The binder covers a surface of bacterial orotate phosphoribosyltransferase that runs from a largely hydrophobic patch of helices, across neighbouring strands, to polar loops with exposed backbone.

Target sequence: MSQDQVLDIFRNSEALLEGHFRLTSGRHSNRYVQCAQVLQHPPYTERLSRHLAALLRKGVGLPDVVIGPAMGGILVAYEVGRALGVRAIFTEREKGLMTLRRNFVVRPGETVVVCEDVVTTGGSVREVIDVATAAGGRVAAVAALVDRSNGQVDFGVPFFAALSMEVLSWPPEECPLCKEGTPAIKPGSRT

The starting design is a 63-residue minibinder, two helices joined by a loop: NEEEKAELEEELEELQKELLKLMIKFDEKHDDGEEAFDAEDEELQKQMVEILLEIMEIRAKLQ

Predicted structure:
């Protein structure tokens, strides 16, 4: 897939917003991505995941298993796993702890790919890497639908994204969009 | 059969709408990627995972 085809999916699903946003942290931003708007469309999820699977196969080869954290990571891992013809499993938080449940296992010596819908800080992905590594797996790559980390993450393995986008954020007192006079709005309040 | 397929497709559509609603609620709560995972988040995750697993089961039946 071309980057224009990827962008068209995000635009047609209305998943990518530009404007002046106030985030839950209190910071302001110029962009907002709602990946659930893509994920609600199984054909879009399938196409983007086939694209990720092609990047993975070329870059690192065929893994033994793909794994993703609940929730969007489950969907991406499932579709990437289907495209690669490998099993897909997922983690869940249990009292805040990232955990494999439901008798899912990573076996010692298995090659693992970690999937996510959006990478912001990479915290959840790092926790999944730790779970897989503690089980004796070897994490070969990370794959995500959206990388909005602004280059600020390093997983120690290749990271493949269908869309890479810059999201600028500032404390309110430093926000240039406030200086322009446009009001900051909460994302998702537009319904 | 055709009747069973139509019932599964209707159930699938209802589950997909419910899942989207819950995912948007969760994502709006975590829109900056750094919020703590509390008891409300754990309940939302449980609900969403159960719905998603049912969706996957129905899709497998429809293939």
């Amino acid at each position: 897939m071309s980057q224009d085809q990827v962008l068209d999916i995000f635009r047609n699903s209305e998943a990518l917003l530009e404007g002046h946003f106030r985030l839950t942290s209190g910071r302001h931003s110029n962009r907002y991505v709602q990946c659930a708007q893509v994920l609600q469309h199984p054909p879009y999820t399938e196409r983007l995941s086939r694209h990720l699977a092609a990047l993975l196969r070329k870059g690192v080869g065929l893994p033994d298993v793909v794994i993703g954290p609940a929730m969007g990571g489950i969907l991406v891992a499932y579709e990437v796993g289907r495209a690669l013809g490998v099993r897909a499993i997922f983690t869940e938080r249990e009292k805040g702890l990232m955990t494999l449940r439901r008798n899912f296992v990573v076996r010692p010596g298995e090659t693992v790919v970690v999937c996510e819908d959006v990478v912001t800080t990479g915290g959840s992905v790092r926790e999944v890497i730790d779970v897989a590594t503690a089980a004796g797996g070897r994490v070969a790559a990370v794959a995500a639908l959206v990388d909005r980390s602004n280059g600020q993450v390093d997983f120690g393995v290749p990271f493949f994204a269908a869309l890479s986008m810059e999201v600028l954020s500032w404390p309110p007192e430093e926000c240039p969009l406030c200086k322009e006079g446009t009001p900051a709005i909460k994302p998702g309040s537009r319904t | 059969n055709e009747e069973e397929k139509a019932e599964l497709e209707e159930e699938l559509e209802e589950l997909q709408k419910e899942l989207l609603k819950l995912m948007i609620k969760f994502d709006e709560k975590h829109d900056d990627g750094e919020e703590a995972f509390d008891a409300e988040d754990e309940e939302l995750q449980k609900q969403m995972v159960e719905i998603l697993l049912e969706i996957m089961e129905i899709r497998a039946k429809l293939q």

All structures and outcomes here come from computation, and none was measured at the bench. Each mutant of the binder is built on and compared with the reference, the best design so far.

D32E/Q45R is predicted to weaken binding. Binder Glu32 still hydrogen-bonds to target Ser25. On the second helix, Arg45 gives up glutamine's hydrogen bond to the target's Arg93 backbone for one to its Ala70 backbone, and no longer rests against its Glu92. That may be a poor exchange, though either mutation could be responsible.

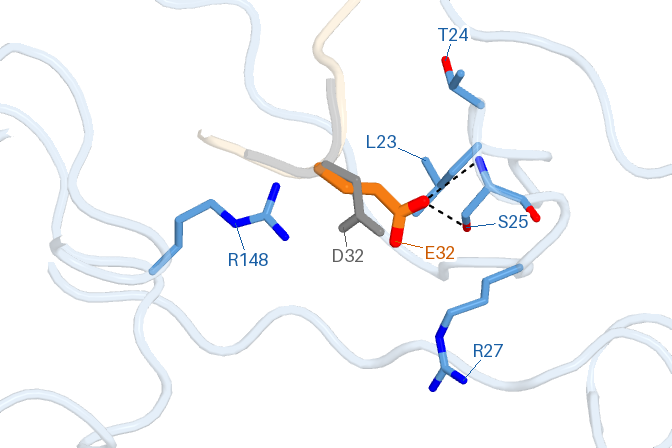
D32E beside target Leu23 and Ser25, with the old side chain gray, the new one orange and target residues blue. Here and below, any dashes link polar atoms that lie close in one sampled model; some don't hold up in repeat predictions, and the text doesn't count them.

E35G/L52V leaves computed binding about the same. Loop position 35 loses contact with target Thr24, and the shorter Val52 keeps only Leu75 of the target's Met71, Ile74 and Leu75. A new salt bridge from binder Arg59 to target Glu79 may compensate. Neither mutation is kept.

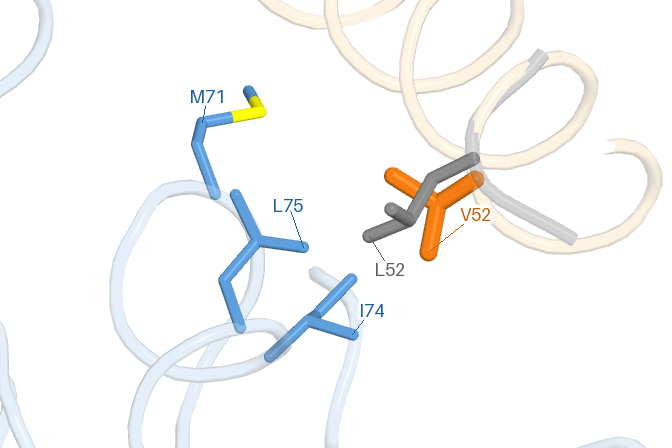
L52V near target Met71, Ile74 and Leu75.

D31A/E42I is expected to reduce affinity sharply. In the binder's loop, Asp31 hydrogen-bonds to the side chain and backbone of target Thr24 and forms a salt bridge with target Lys186, all of which alanine forfeits. Binder Ile42 likewise loses glutamate's hydrogen bond to the target's Lys95 backbone. Removing polar anchors at both sites probably explains the drop.

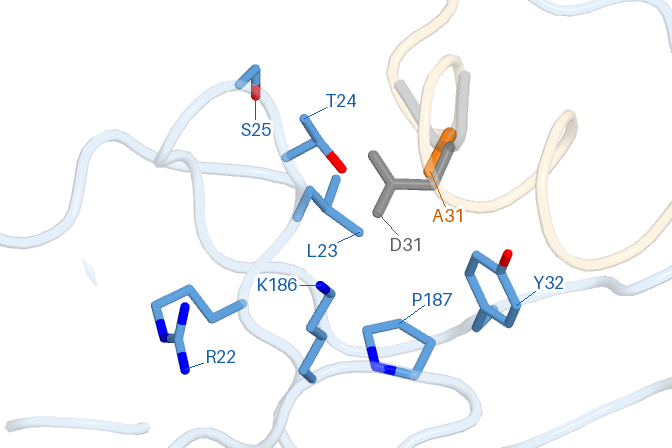
D31A among target Leu23, Thr24, Tyr32 and Lys186.

With L19P/D27E/E35R/V49L, computed binding goes down. Binder Glu27 reaches the backbone of target Cys35 and Ala36, but brings its negative charge near target Asp117. Binder Arg35 leaves target Thr24, and Leu49 shifts from the target's Met71 to its Glu92. Proline may also strain the first helix, so several causes are plausible.

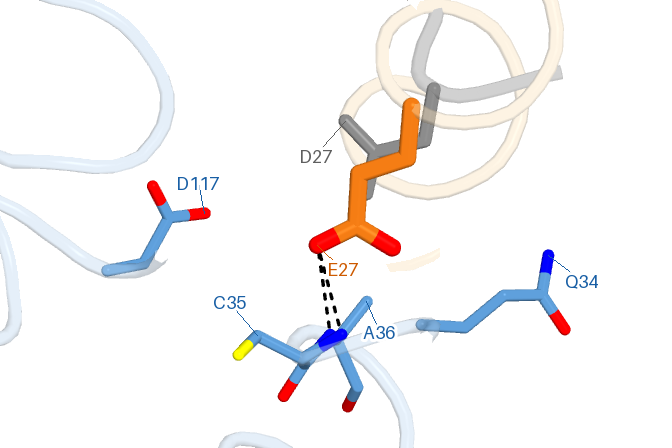
D27E beside target Cys35, Ala36 and Asp117.

I24F/D27F/E34I/F37Y is expected to be a weaker binder. Both new phenylalanines on the first helix reach target Ala36, while in the loop Tyr37 stays against target Arg93 and Ile34 has no lasting partner. Binder Val49 and Leu52 lose target Met71, which suggests that the added bulk unsettles the second helix.

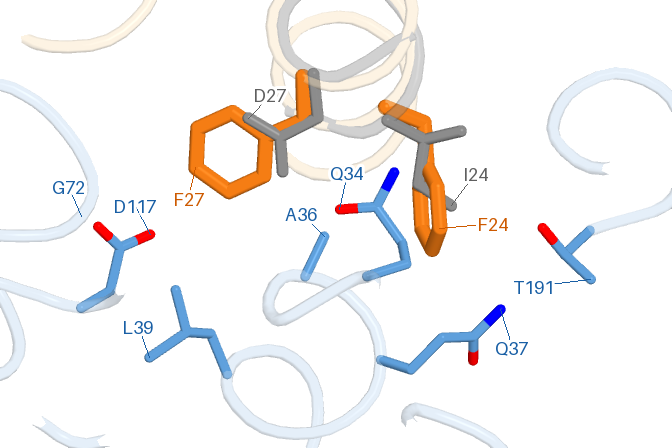
D27F and I24F near target Gln34, Ala36, Gln37 and Leu39.

L19I/R59F is predicted to bind more weakly. Phe59, late in the second helix, finds target Tyr78, but Ile19 loses a glancing contact with target Met71. Binder Val49 and Leu52 also leave that methionine as other residues move onto it. The contacts do not single out a cause.

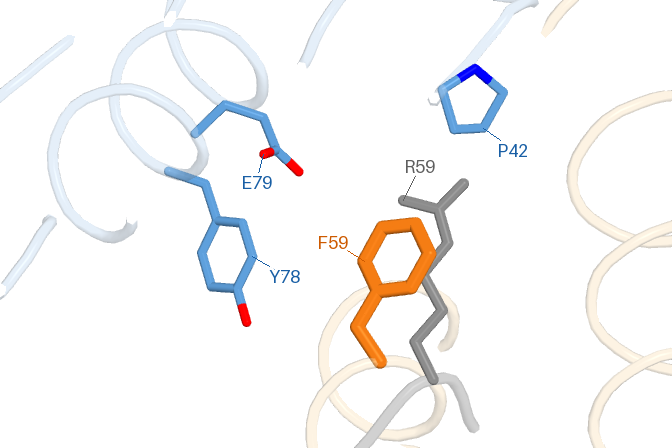
R59F with target Pro42, Tyr78 and Glu79.

E34Q/F37W is predicted to strengthen binding. In the binder's loop, Trp37 keeps phenylalanine's contact with target Arg93 and extends to target Gly96, while the new glutamine only brushes the surface. Binder Asp32 gains a salt bridge to target Arg27. The broader ring plausibly covers more of the target, although its effect is not isolated. This mutant becomes the reference.

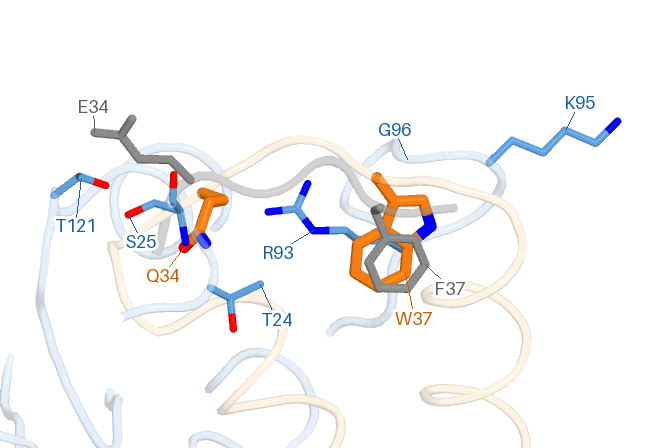
F37W and E34Q with target Thr24, Ser25, Arg93 and Gly96.

D31M/G33R is expected to reduce affinity. Binder Met31 still lies against target Leu23 and Tyr32 but loses the hydrogen bonds to target Thr24, and Arg33 finds no stable partner. As with alanine, hydrophobic contact at position 31 seems a poor substitute for the carboxylate.

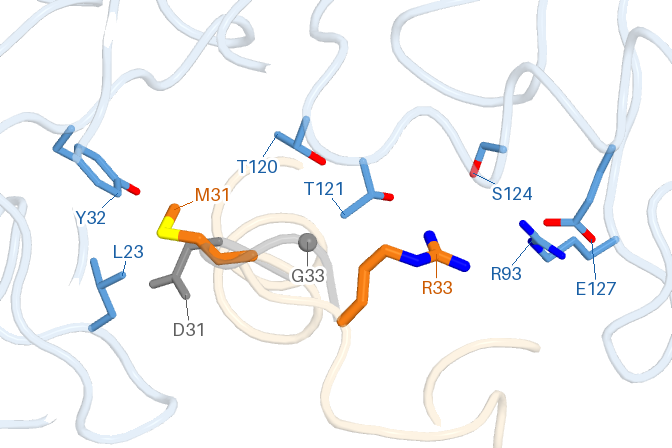
D31M and G33R near target Leu23, Tyr32, Thr120 and Thr121.

For D27N/Q45Y/V49I/R59Y, computed binding goes down steeply. Binder Asn27 adds a hydrogen bond to target Gln34, Tyr45 retains glutamine's partners, Ile49 trades target Phe90 for Ala70, and Tyr59 remains peripheral. Binder Trp37 loses target Gly96, and Glu42 loses its bond to the target's Lys95 backbone. That loosening may contribute, but hardly explains so large a fall.

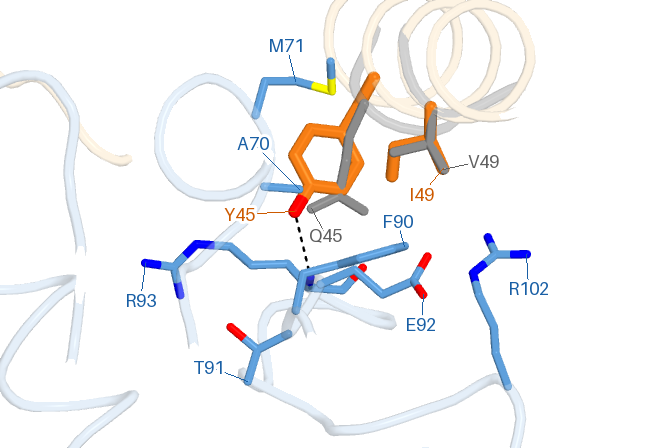
Q45Y and V49I among target Ala70, Phe90, Glu92 and Arg93.

M48K/V49I makes no clear difference to predicted affinity. Binder Lys48 touches target Met71 as methionine does, presumably through its hydrocarbon stem, and Ile49 retains target Phe90 and Glu92. Isoleucine thus looks tolerable here and is unlikely to explain the previous mutant alone.

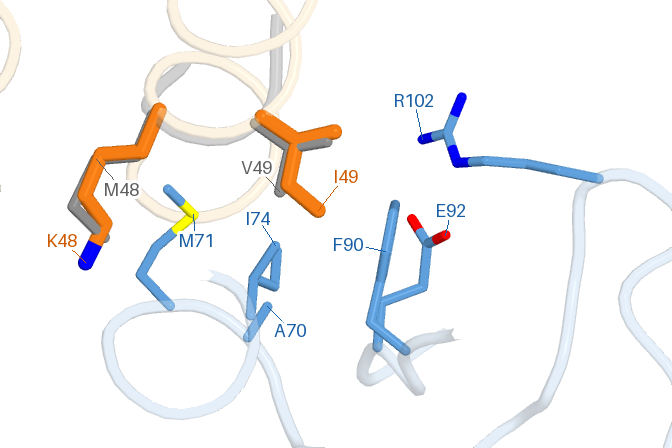
V49I and M48K beside target Met71, Phe90 and Glu92.

D27Y/E35N is predicted to weaken binding. Binder Tyr27 replaces a like-charge approach to target Asp117 with a hydrogen bond, and also bonds to the target's Gly72 backbone. However, binder Met23 and Ile24 lose packing, and Asn35 lacks glutamate's hydrogen bond to target Thr121. These losses may outweigh the attractive local chemistry.

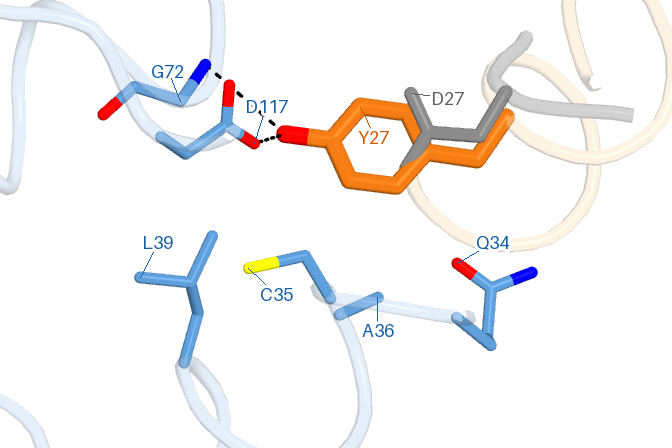
D27Y with target Gln34, Gly72 and Asp117.

I24L/E28Y is expected to bind about as well as the reference. On the first helix, Leu24 moves from target Gln34 to Ala36, and Tyr28 adds contacts with target Tyr32, Gln34, Pro187 and Gly188. Binder Asp27 and Asp31 lose some packing, perhaps cancelling the gain.

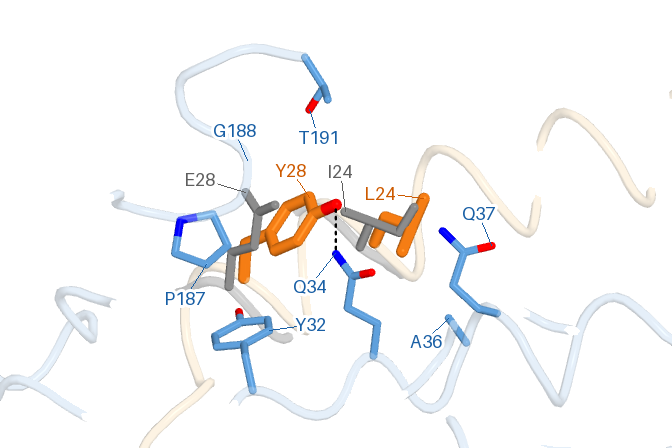
E28Y and I24L near target Tyr32, Gln34, Ala36 and Pro187.

L20H/G33E/L52A/M56F is expected to enhance affinity. Where leucine offers only packing, binder His20 hydrogen-bonds to target Gln37 and the Ala36 backbone. On the second helix, Ala52 largely withdraws from the hydrophobic patch, while Phe56, replacing a methionine with no stable contact in the reference, covers target Ile74, Leu75 and Tyr78. Binder Glu33 has no lasting partner. The small residue may make room for the ring, but the credit cannot be divided. All four mutations are carried into the new reference.

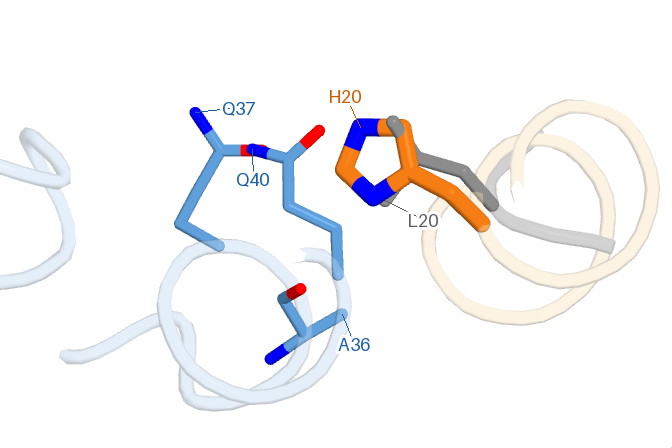
L20H beside target Ala36, Gln37 and Gln40.

With I24L/E50D, computed binding holds roughly steady. Binder Leu24 keeps target Ala36 but lets go of target Gln34, and Asp50 loses only a faint contact with target Arg102. Both conservative changes appear tolerated, and neither is adopted.

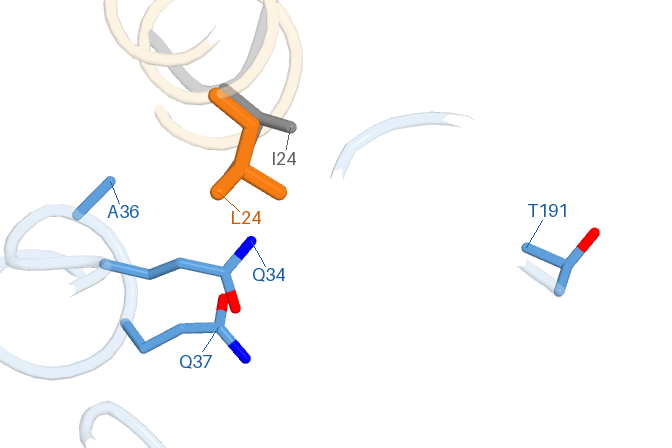
I24L near target Gln34 and Ala36.

V49F/R59F is predicted to bind far more weakly. In the reference, binder Val49 sits against target Phe90 and Glu92, and Arg59 pairs with target Glu79. The mutant cannot be placed reliably on the target, so crowding at position 49 and loss of the salt bridge are only conjectures.

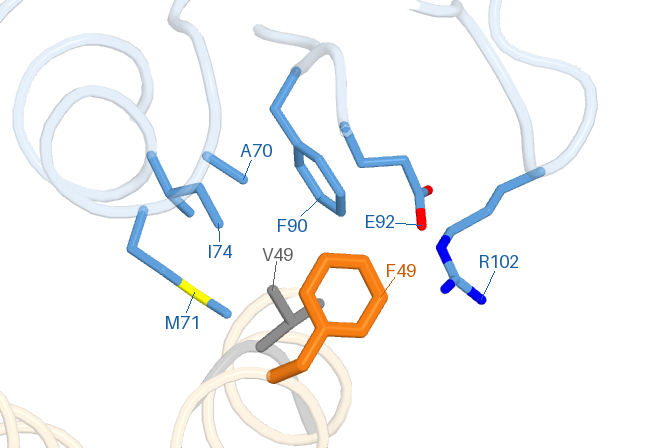
V49F with target Ala70, Met71, Phe90 and Glu92.

E43A/Q47E/V49I/E54K leaves expected affinity essentially unchanged. Binder positions 43, 47 and 54 make no persistent target contact before or after. Ile49 adds target Ala70 and Ile74 while binder Leu53 loses target Arg102, apparently an even trade. The reference stays.

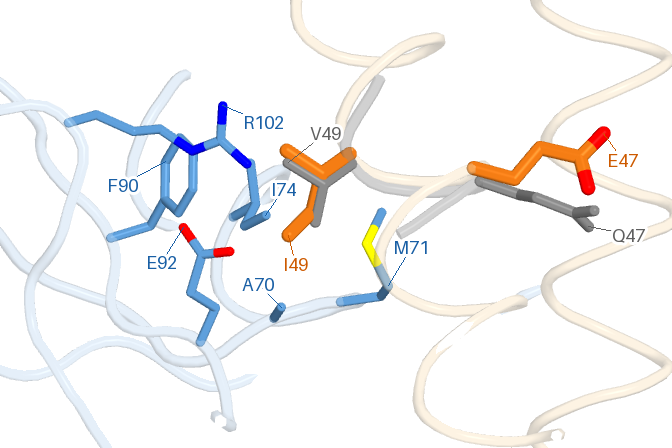
V49I and Q47E with target Ala70, Ile74, Phe90 and Glu92.

The best design overall carries L20H/G33E/E34Q/F37W/L52A/M56F. Its interface is modelled with confidence, and it is predicted to bind far more tightly than the start.

Final sequence: NEEEKAELEEELEELQKELHKLMIKFDEKHDDEQEAWDAEDEELQKQMVEIALEIFEIRAKLQ

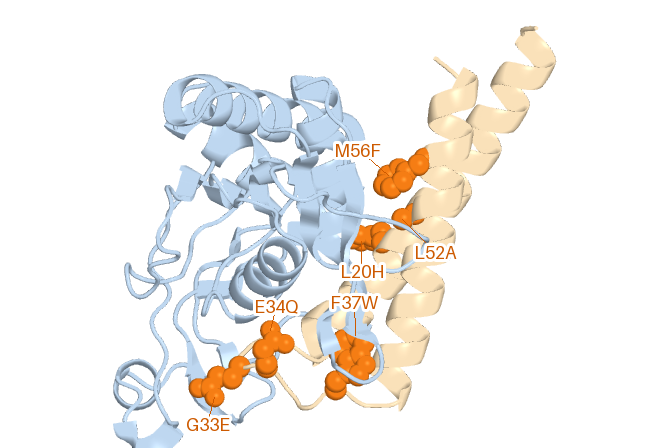
The final complex, with the target pale blue, the binder pale orange and side chains that differ from the start as orange spheres.

The predictions favor a binder that combines polar anchors with well-placed aromatic rings, although every mutation was judged in company with others. In the binder's loop, they favor Asp31 bonding to target Thr24, Asp32 bonding to target Ser25, and a broad Trp37 over target Arg93 and Gly96. On the first helix, they favor a hydrogen-bonding His20 near target Gln37 and an aliphatic residue at position 24. On the second, they favor Glu42 and Gln45 for the target's exposed backbone, valine or isoleucine at 49, Phe56 with a small residue at 52 over the hydrophobic patch, and Arg59 near target Glu79.

The changes to avoid are those seen only in mutants with weaker predicted binding, notably hydrophobic replacements for binder Asp31, bulkier residues at 27 or 45, and aromatic rings at 49 or 59. New contacts alone do not ensure better computed binding, so check what the neighbouring residues lose.